The target is a universal stress protein from Algoriphagus, a member of a family linked to stress survival in bacteria; the stretch used may be one domain of it. The binder is an antibody Fv, with heavy chain HC and light chain LC, each numbered sequentially as shown.

Target: MYQKIALAIAFSPRIEALISETKRLVELFESELILIHVGKKTDELVQKLEGLVENAQLPKDRTKIIWKEGKPGKMILEACRDEKVDLLVAGALKMKVF

Starting design: VH: QVQLQESGPGLVAPSQSLSITCTVSGFSLSDDAVNWVRQPPGKGLEWLGMIESDGDTLYNSALKSRLSISKDNSKSQVFLKMNSLHTDDTARYYCARDDEGTMDYWGQGTTVTVSS VL: DIVLTQSPASLSASVGETVTITCRASGNIILGVAWYQQKQGKSPQLLVYYTSKLADGVPSRFSGSGSGTQYSLKINSLQPDDFGSYYCQHIKGQVTFGGGTKLEIK

Every structure and outcome here is computed, not measured: a structure prediction model's confidence in the interface stands in for the effect of each sequence change.

In the starting model, HC covers the target's Phe11-Ser12-Pro13-Arg14 stretch. HC Glu52 and HC Asp56 form salt bridges with target Arg14, HC Asp31 pairs with target Lys71, and HC Met50 and HC Leu58 rest on target Pro13. In the third heavy loop, HC Glu100 hydrogen-bonds to target His37, while the backbones of HC Gly101 and target Phe11 bond to each other. LC lies along helical residues: LC Ile30 and LC Leu31 meet target Leu52, LC Tyr50 covers target Glu44, Leu45 and Lys48, and LC Ile91 touches target Ser12 and Pro13. This is the first baseline.

## Variant 1: HC 52, HC 101, LC 50

What happens with HC Glu52→Tyr + HC Gly101→Arg + LC Tyr50→Phe, one substitution in each of loops H2, H3 and L2?

Result: The variant underperforms the baseline in silico by a wide margin, and the baseline stays. Glu52 had a salt bridge with target Arg14, Gly101 a backbone bond with target Phe11, and Tyr50 contacts with target Glu44, Leu45 and Lys48. The new model is too uncertain to show what replaces them. Losing the negative charge opposite Arg14 may contribute, but the three changes cannot be separated.

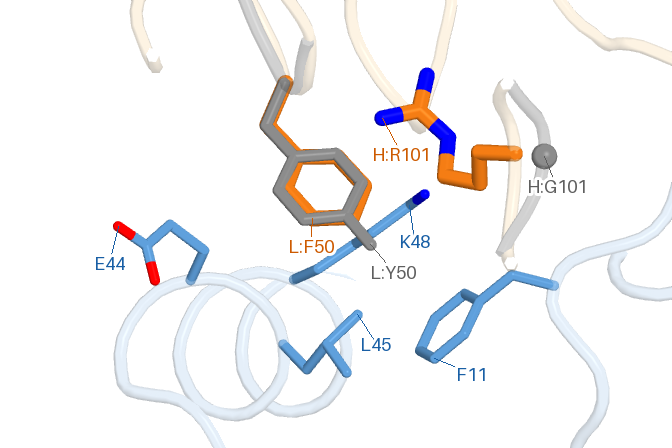
LC Tyr50→Phe and HC Gly101→Arg laid onto the earlier design's pose, with old side chains gray, new ones orange and target Phe11, Glu44, Leu45 and Lys48 blue. Here and below, any dashes link polar atoms that lie close in one sampled model; a bond that most other predictions lack is treated as absent in the text.

## Variant 2: HC 56, HC 58, HC 98

Can loops H2 and H3 take HC Asp56→Glu + HC Leu58→Val + HC Asp98→Ser?

Result: Predicted affinity is far lower, so the baseline is unchanged. Asp56 had paired with target Arg14 and touched target Ala92, Leu58 had covered target Pro13 and Arg14, and Asp98 had only grazed target Phe11. No new contact can be read with confidence. Glu keeps the charge but is longer, and Val is smaller than Leu, so a poorer fit is a reasonable inference for the group.

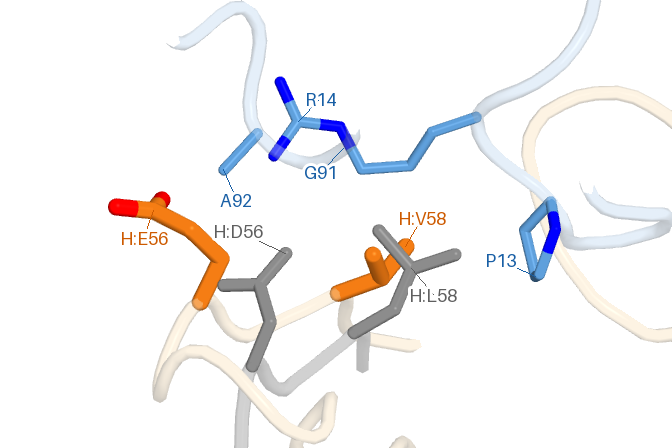
HC Asp56→Glu and HC Leu58→Val beside target Pro13, Arg14, Gly91 and Ala92.

## Variant 3: HC 101

What does a single added methyl group do in loop H3, with HC Gly101→Ala?

Result: The substitution is predicted to be strongly harmful, and the baseline stays. Gly101 had met target Phe11 backbone to backbone; with Ala, the model settles on no reliable arrangement. As this is the only change, the effect belongs to it. The likely reason is size: a spot filled by glycine may have no room for a side chain.

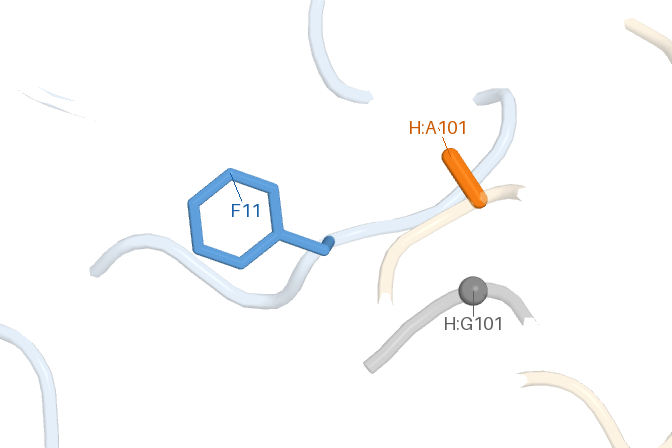
HC Gly101→Ala next to target Phe11.

## Variant 4: LC 31

How does loop L1 respond to LC Leu31→Tyr?

Result: The variant is inferior by the score, and the gap is large; the baseline holds. Leu31 had rested on target Lys48 and Leu52. The position of Tyr31 against the target cannot be trusted, so its contacts stay unknown. Tyr is bulkier than Leu, and the space beside the helix may not admit it.

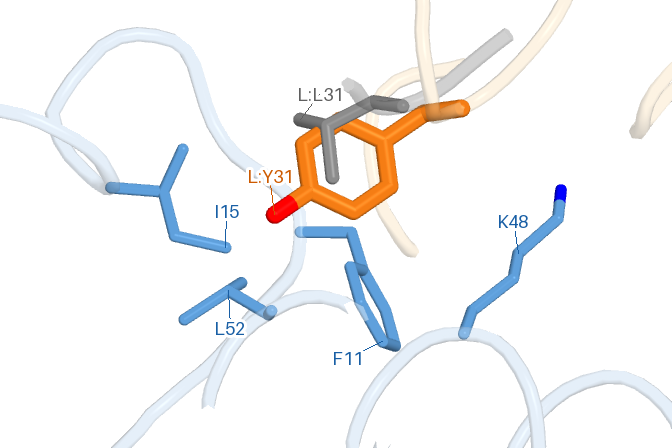
LC Leu31→Tyr with target Phe11, Ile15, Lys48 and Leu52.

## Variant 5: HC 50, HC 52, LC 94

What follows from HC Met50→Ile + HC Glu52→Tyr + LC Gln94→Phe, two substitutions in H2 and one in L3?

Result: Binding is predicted to weaken greatly, and the baseline is kept. Met50 had touched target Pro13, Glu52 had bridged to target Arg14, and Gln94 had made only marginal contact with target Pro13. The new interface is not resolved reliably. Swapping Glu52 for an uncharged residue again gives up the attraction to Arg14, a plausible but unisolated cause.

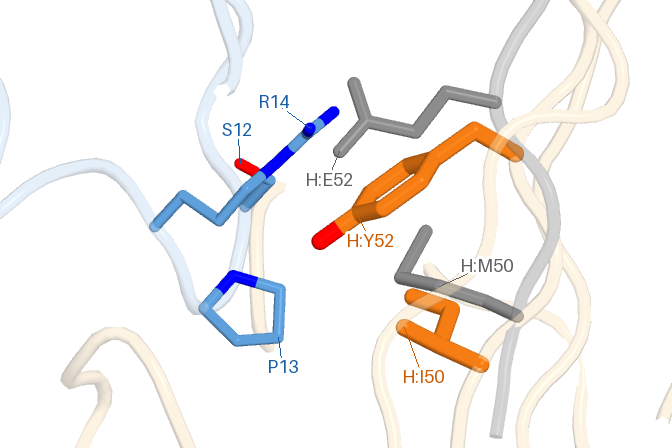
HC Glu52→Tyr and HC Met50→Ile near target Ser12, Pro13 and Arg14.

## Variant 6: LC 31

Does an aromatic ring without a hydroxyl suit loop L1, as LC Leu31→Phe?

Result: No; this variant too falls far below the baseline in silico, and Leu31 remains. The old contacts were again target Lys48 and Leu52, and the model offers no dependable view of the new ones. Since Phe and Tyr both do badly here, the ring's bulk is a likelier culprit than the hydroxyl.

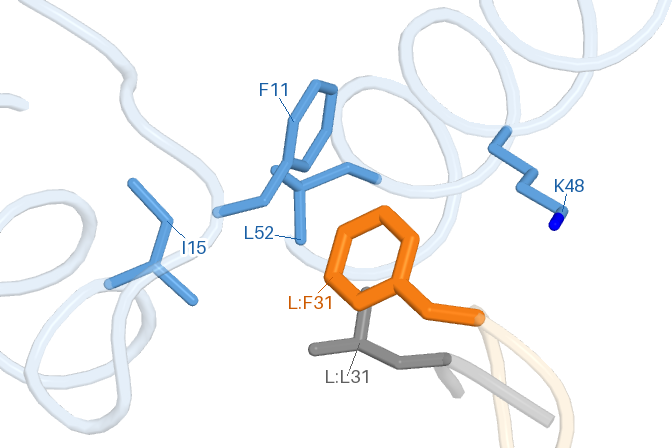
LC Leu31→Phe with target Phe11, Ile15, Lys48 and Leu52.

## Variant 7: LC 49

What does LC Tyr49→Pro do, at a framework position just before loop L2?

Result: The variant outperforms the baseline in silico and becomes the new baseline, carrying LC Pro49 forward. Tyr49 had no steady target contact, whereas Pro49 rests on target Glu44. Elsewhere, HC Glu100 gains packing on target His37 and LC Ile30 reaches target Glu16, while LC Leu31, LC Tyr50 and LC Ile91 each lose a contact. This exchange does not clearly explain the gain.

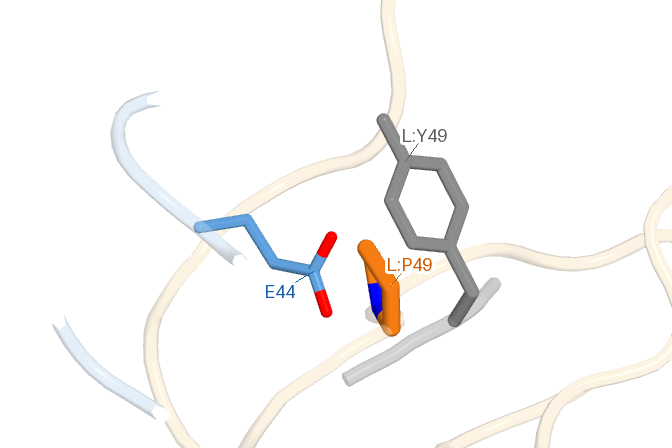
LC Tyr49→Pro beside target Glu44.

## Variant 8: HC 100, LC 50, LC 53

Can the new baseline accept HC Glu100→Thr + LC Tyr50→Glu + LC Lys53→Tyr, in loops H3 and L2?

Result: The combination is predicted to be severely harmful and is not carried forward. Glu100 had touched target Phe11, His37 and Leu45, with hydrogen bonds to His37 and Lys48. Tyr50 had covered target Gln47 and Lys48, and Lys53 target Glu44 and Gln47. What the replacements do is unclear. Thr is shorter and uncharged, so it may not replace Glu100, though the blame could be shared.

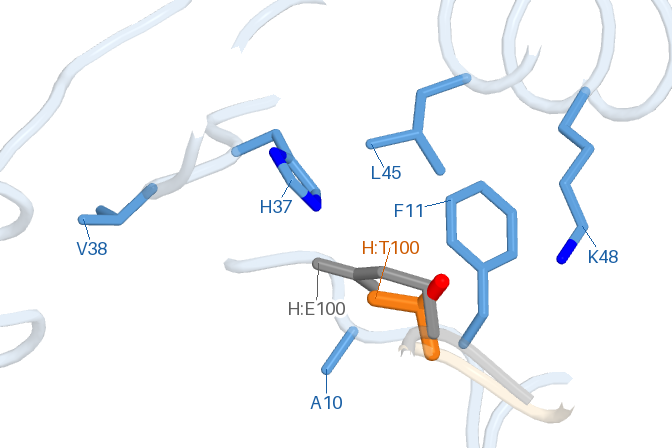
HC Glu100→Thr laid onto the earlier design's pose, with target Ala10, Phe11, His37, Val38, Leu45 and Lys48.

## Variant 9: HC 31, HC 58, LC 50

What comes of HC Asp31→Met + HC Leu58→Ile + LC Tyr50→Glu, in loops H1, H2 and L2?

Result: Predicted affinity is lower, and the baseline stands. Met31 gains contact with target Gly70 and Lys71, where Asp31 had nothing steady in this baseline. Ile58 keeps Leu58's contacts with target Pro13 and Arg14. Glu50, however, loses Tyr50's hold on target Gln47 and Lys48. Losing that broad aromatic surface is a likely factor, though not an isolated one.

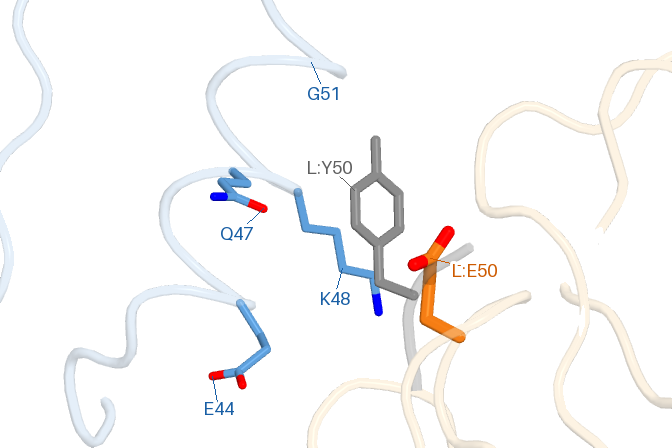
LC Tyr50→Glu with target Glu44, Gln47, Lys48 and Gly51.

## Variant 10: LC 52, LC 91, LC 93

How does LC fare with LC Ser52→Val in L2 + LC Ile91→Ala + LC Gly93→Arg in L3?

Result: It is inferior by the score, by a wide margin, and the baseline remains. Ser52 had no steady contact, Ile91 touched target Ser12, and Gly93 shared a backbone bond with target Pro13. The new placement is too doubtful to interpret. Arg is far larger than Gly and may crowd this close approach, but the trio hides each member's share.

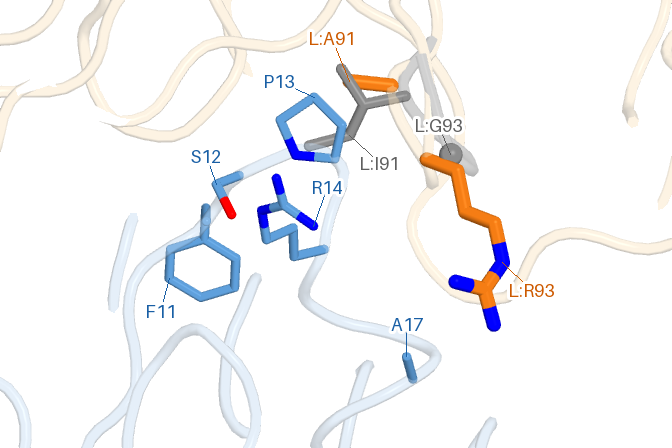
LC Ile91→Ala and LC Gly93→Arg laid onto the earlier design's pose, with target Phe11, Ser12, Pro13, Arg14 and Ala17.

## Variant 11: HC 58

Is a negative charge useful in loop H2, as HC Leu58→Glu?

Result: The substitution is predicted to weaken binding, so Leu58 stays. Yet Glu58 keeps the contacts with target Pro13 and Arg14 and adds a salt bridge with Arg14. Small shifts elsewhere do not settle why it loses. One inference is that a charged group is a poorer partner than Leu for nonpolar Pro13, and the salt bridge does not make up for it.

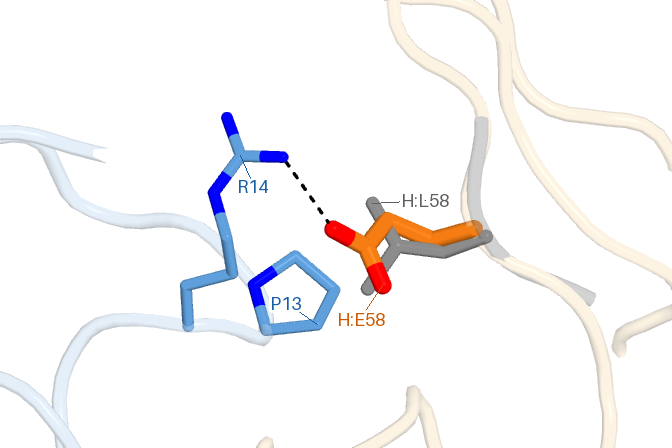
HC Leu58→Glu beside target Pro13 and Arg14.

## Variant 12: HC 58, LC 53, LC 92

What do HC Leu58→Phe in H2 + LC Lys53→Phe in L2 + LC Lys92→Ser in L3 do together?

Result: The variant is superior by the score, and all three substitutions enter the new baseline. Phe58 keeps contact with target Pro13 and Arg14, and Phe53 adds target Asp43 to Glu44 and Gln47. Ser92 gives up Lys92's salt bridge with target Glu16. The backbone bonds from HC Thr57 and HC Gly101 also disappear, so the gain comes despite losses. Larger aromatic surfaces may help, but no single substitution can claim the credit.

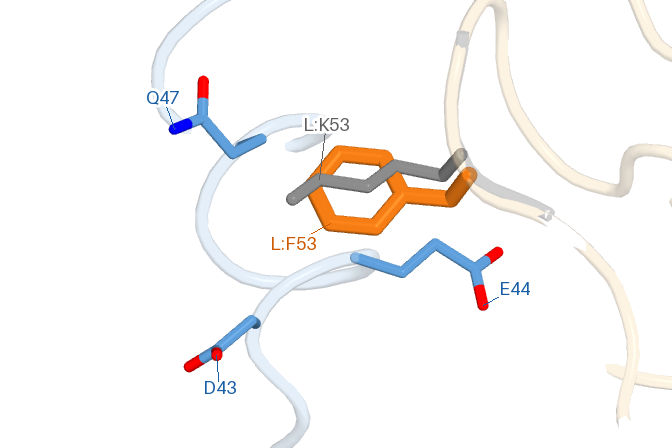
LC Lys53→Phe with target Asp43, Glu44 and Gln47.

## Variant 13: HC 31, LC 53, LC 91

What is the effect of HC Asp31→Trp + LC Phe53→Arg + LC Ile91→Gly, in H1, L2 and L3?

Result: Binding is predicted to be much weaker, and the baseline is retained. In this baseline Asp31 pairs with target Lys71, Phe53 covers target Asp43, Glu44 and Gln47, and Ile91 touches target Ser12 and Pro13. The changed interface cannot be read reliably. Trp lacks the charge that suits Lys71, and Gly removes Ile91's side chain; either loss could matter.

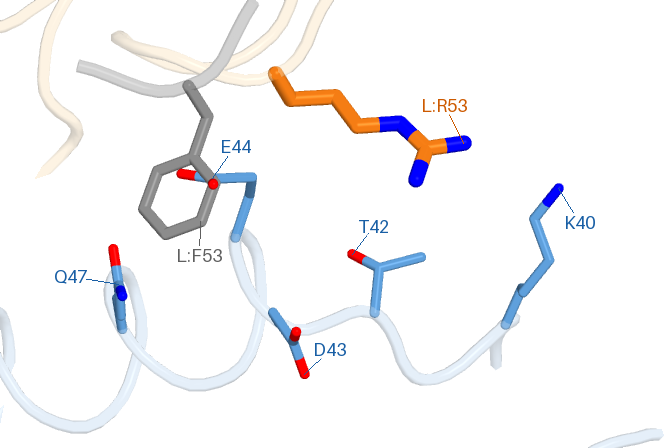
LC Phe53→Arg with target Lys40, Thr42, Asp43, Glu44 and Gln47.

## Variant 14: HC 31, HC 52, LC 49

Can HC Asp31→Gly + HC Glu52→Tyr + LC Pro49→Met, in H1, H2 and the LC framework, improve matters?

Result: They underperform badly in silico, and the baseline does not change. Gly31 loses the salt bridge with target Lys71, and Met49 has a weaker touch on target Glu44 than Pro49. Tyr52 does gain, touching target Ser12 and hydrogen-bonding through its side chain to the backbone of target Phe11. The lost charge pair is a plausible cause, though the changes came together.

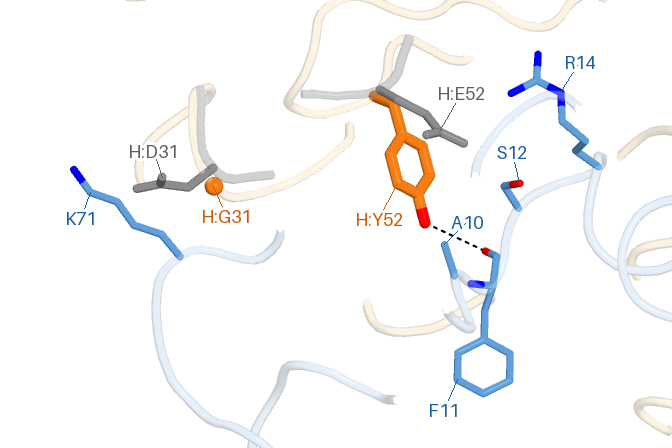
HC Glu52→Tyr and HC Asp31→Gly with target Ala10, Phe11, Ser12, Arg14 and Lys71.

## Variant 15: LC 30, LC 49, LC 53

What if LC takes Ile30→Ser in L1 + Pro49→Tyr in the framework + Phe53→Arg in L2?

Result: Predicted affinity drops sharply, so none is adopted. Ile30 had lain against target Glu16, Asn55 and Ala56, Pro49 against Glu44, and Phe53 against Asp43, Glu44 and Gln47. The model gives no firm picture of the replacements. Ser is smaller and more polar than Ile and probably covers less of the helix, but this explains at most part of the result.

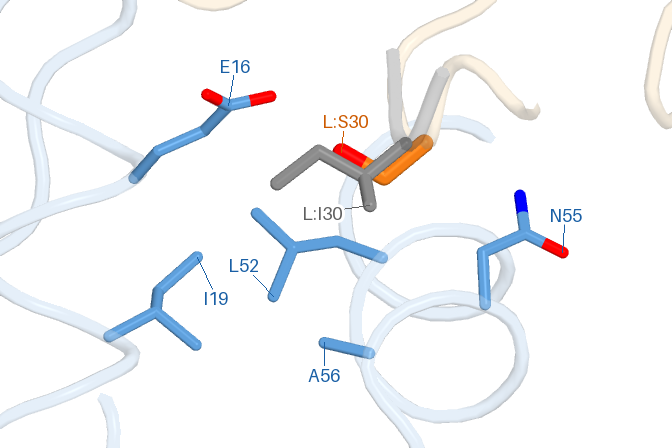
LC Ile30→Ser laid onto the earlier design's pose, with target Glu16, Ile19, Leu52, Asn55 and Ala56.

## Variant 16: LC 93

Is there room in loop L3 for LC Gly93→Trp?

Result: The substitution is predicted to be very harmful, and Gly93 is kept. Gly93 makes only slight contact with target Pro13 and Glu16 in this baseline, and Trp93 has no trustworthy position. With nothing else changed, the loss is due to this substitution. Trp's size is the simplest explanation.

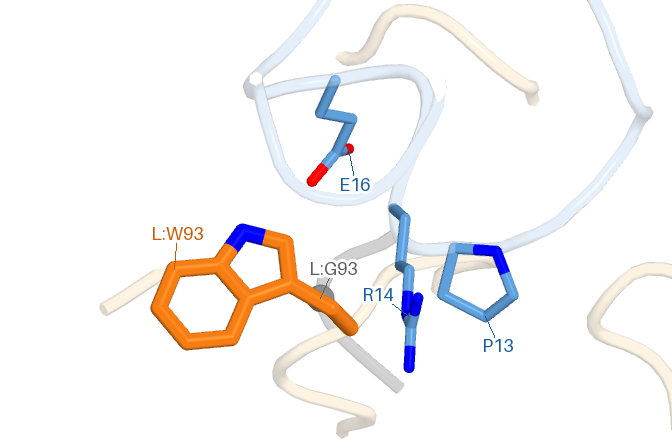
LC Gly93→Trp with target Pro13, Arg14 and Glu16.

## Variant 17: LC 29

What does a polar residue do in loop L1, with LC Ile29→Asn?

Result: The variant is inferior by the score, and Ile29 stays. Both residues only skim target Asn55, so the direct contact hardly changes. Nearby, LC Ile30 loses target Asn55 and Ala56, and LC Leu31 trades target Ile15 for Gly51. The more polar Asn may disturb its neighbours in the loop, an indirect effect.

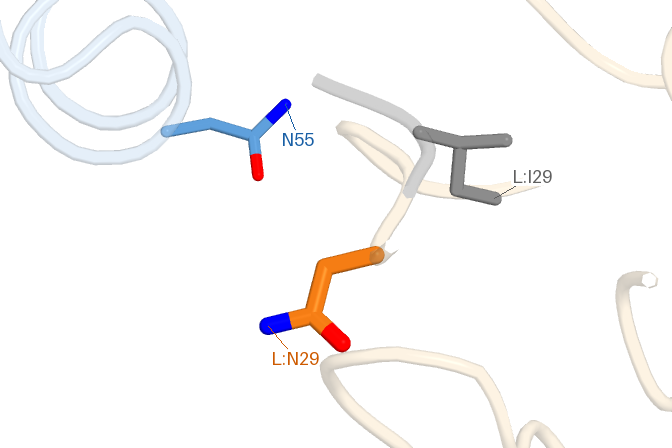
LC Ile29→Asn, the old binder laid onto the new pose, with target Asn55.

## The best design

The overall best is the baseline set by variant 12. It differs from the start by LC Tyr49→Pro, HC Leu58→Phe, LC Lys53→Phe and LC Lys92→Ser, and its predicted affinity is far higher.

Final design: VH: QVQLQESGPGLVAPSQSLSITCTVSGFSLSDDAVNWVRQPPGKGLEWLGMIESDGDTFYNSALKSRLSISKDNSKSQVFLKMNSLHTDDTARYYCARDDEGTMDYWGQGTTVTVSS VL: DIVLTQSPASLSASVGETVTITCRASGNIILGVAWYQQKQGKSPQLLVPYTSFLADGVPSRFSGSGSGTQYSLKINSLQPDDFGSYYCQHISGQVTFGGGTKLEIK

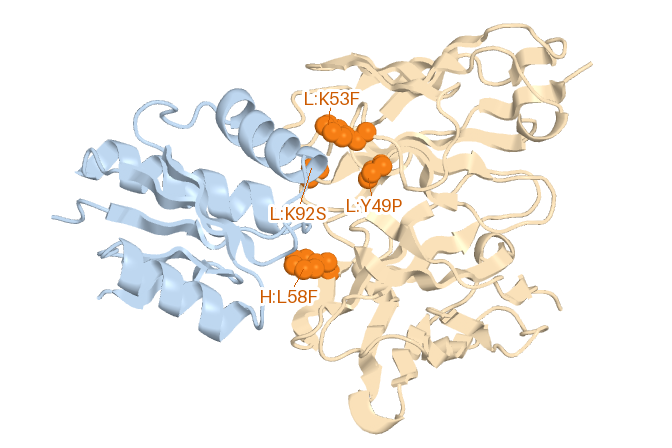
The whole final complex, target pale blue and binder pale orange, with the side chains that differ from the start as orange spheres.

## What this target wants from a binder

The predictions favor acidic HC residues facing the target's basic ones: Asp31 toward Lys71 and Asp56 toward Arg14. Glu100, near target His37, also looks worth keeping. All three were replaced only in groups, so their separate worth is uncertain. Charge alone is not enough: at HC 58, Glu gains a salt bridge yet loses to Leu, while Phe belongs to a winning group.

On LC, the helix favors nonpolar side chains of the right size. Leu31 is the clearest case, as Phe and Tyr each fail alone. Ile29 is better than Asn, and Ile30 and Ile91 are best left alone, though the latter two were tested only in groups. Pro49 earns its place by itself. Tyr50 and Phe53 give aromatic cover around target Glu44 and Gln47, again on grouped evidence.

The predictions disfavor bulk at the two glycines. At HC Gly101 even Ala is too much, although the best design no longer shows that residue's backbone bond. At LC Gly93, Trp fails alone and Arg fails in a group. HC Glu52→Tyr is also a poor bet, having appeared only in losing groups. Whether any of these designs binds in reality remains to be tested.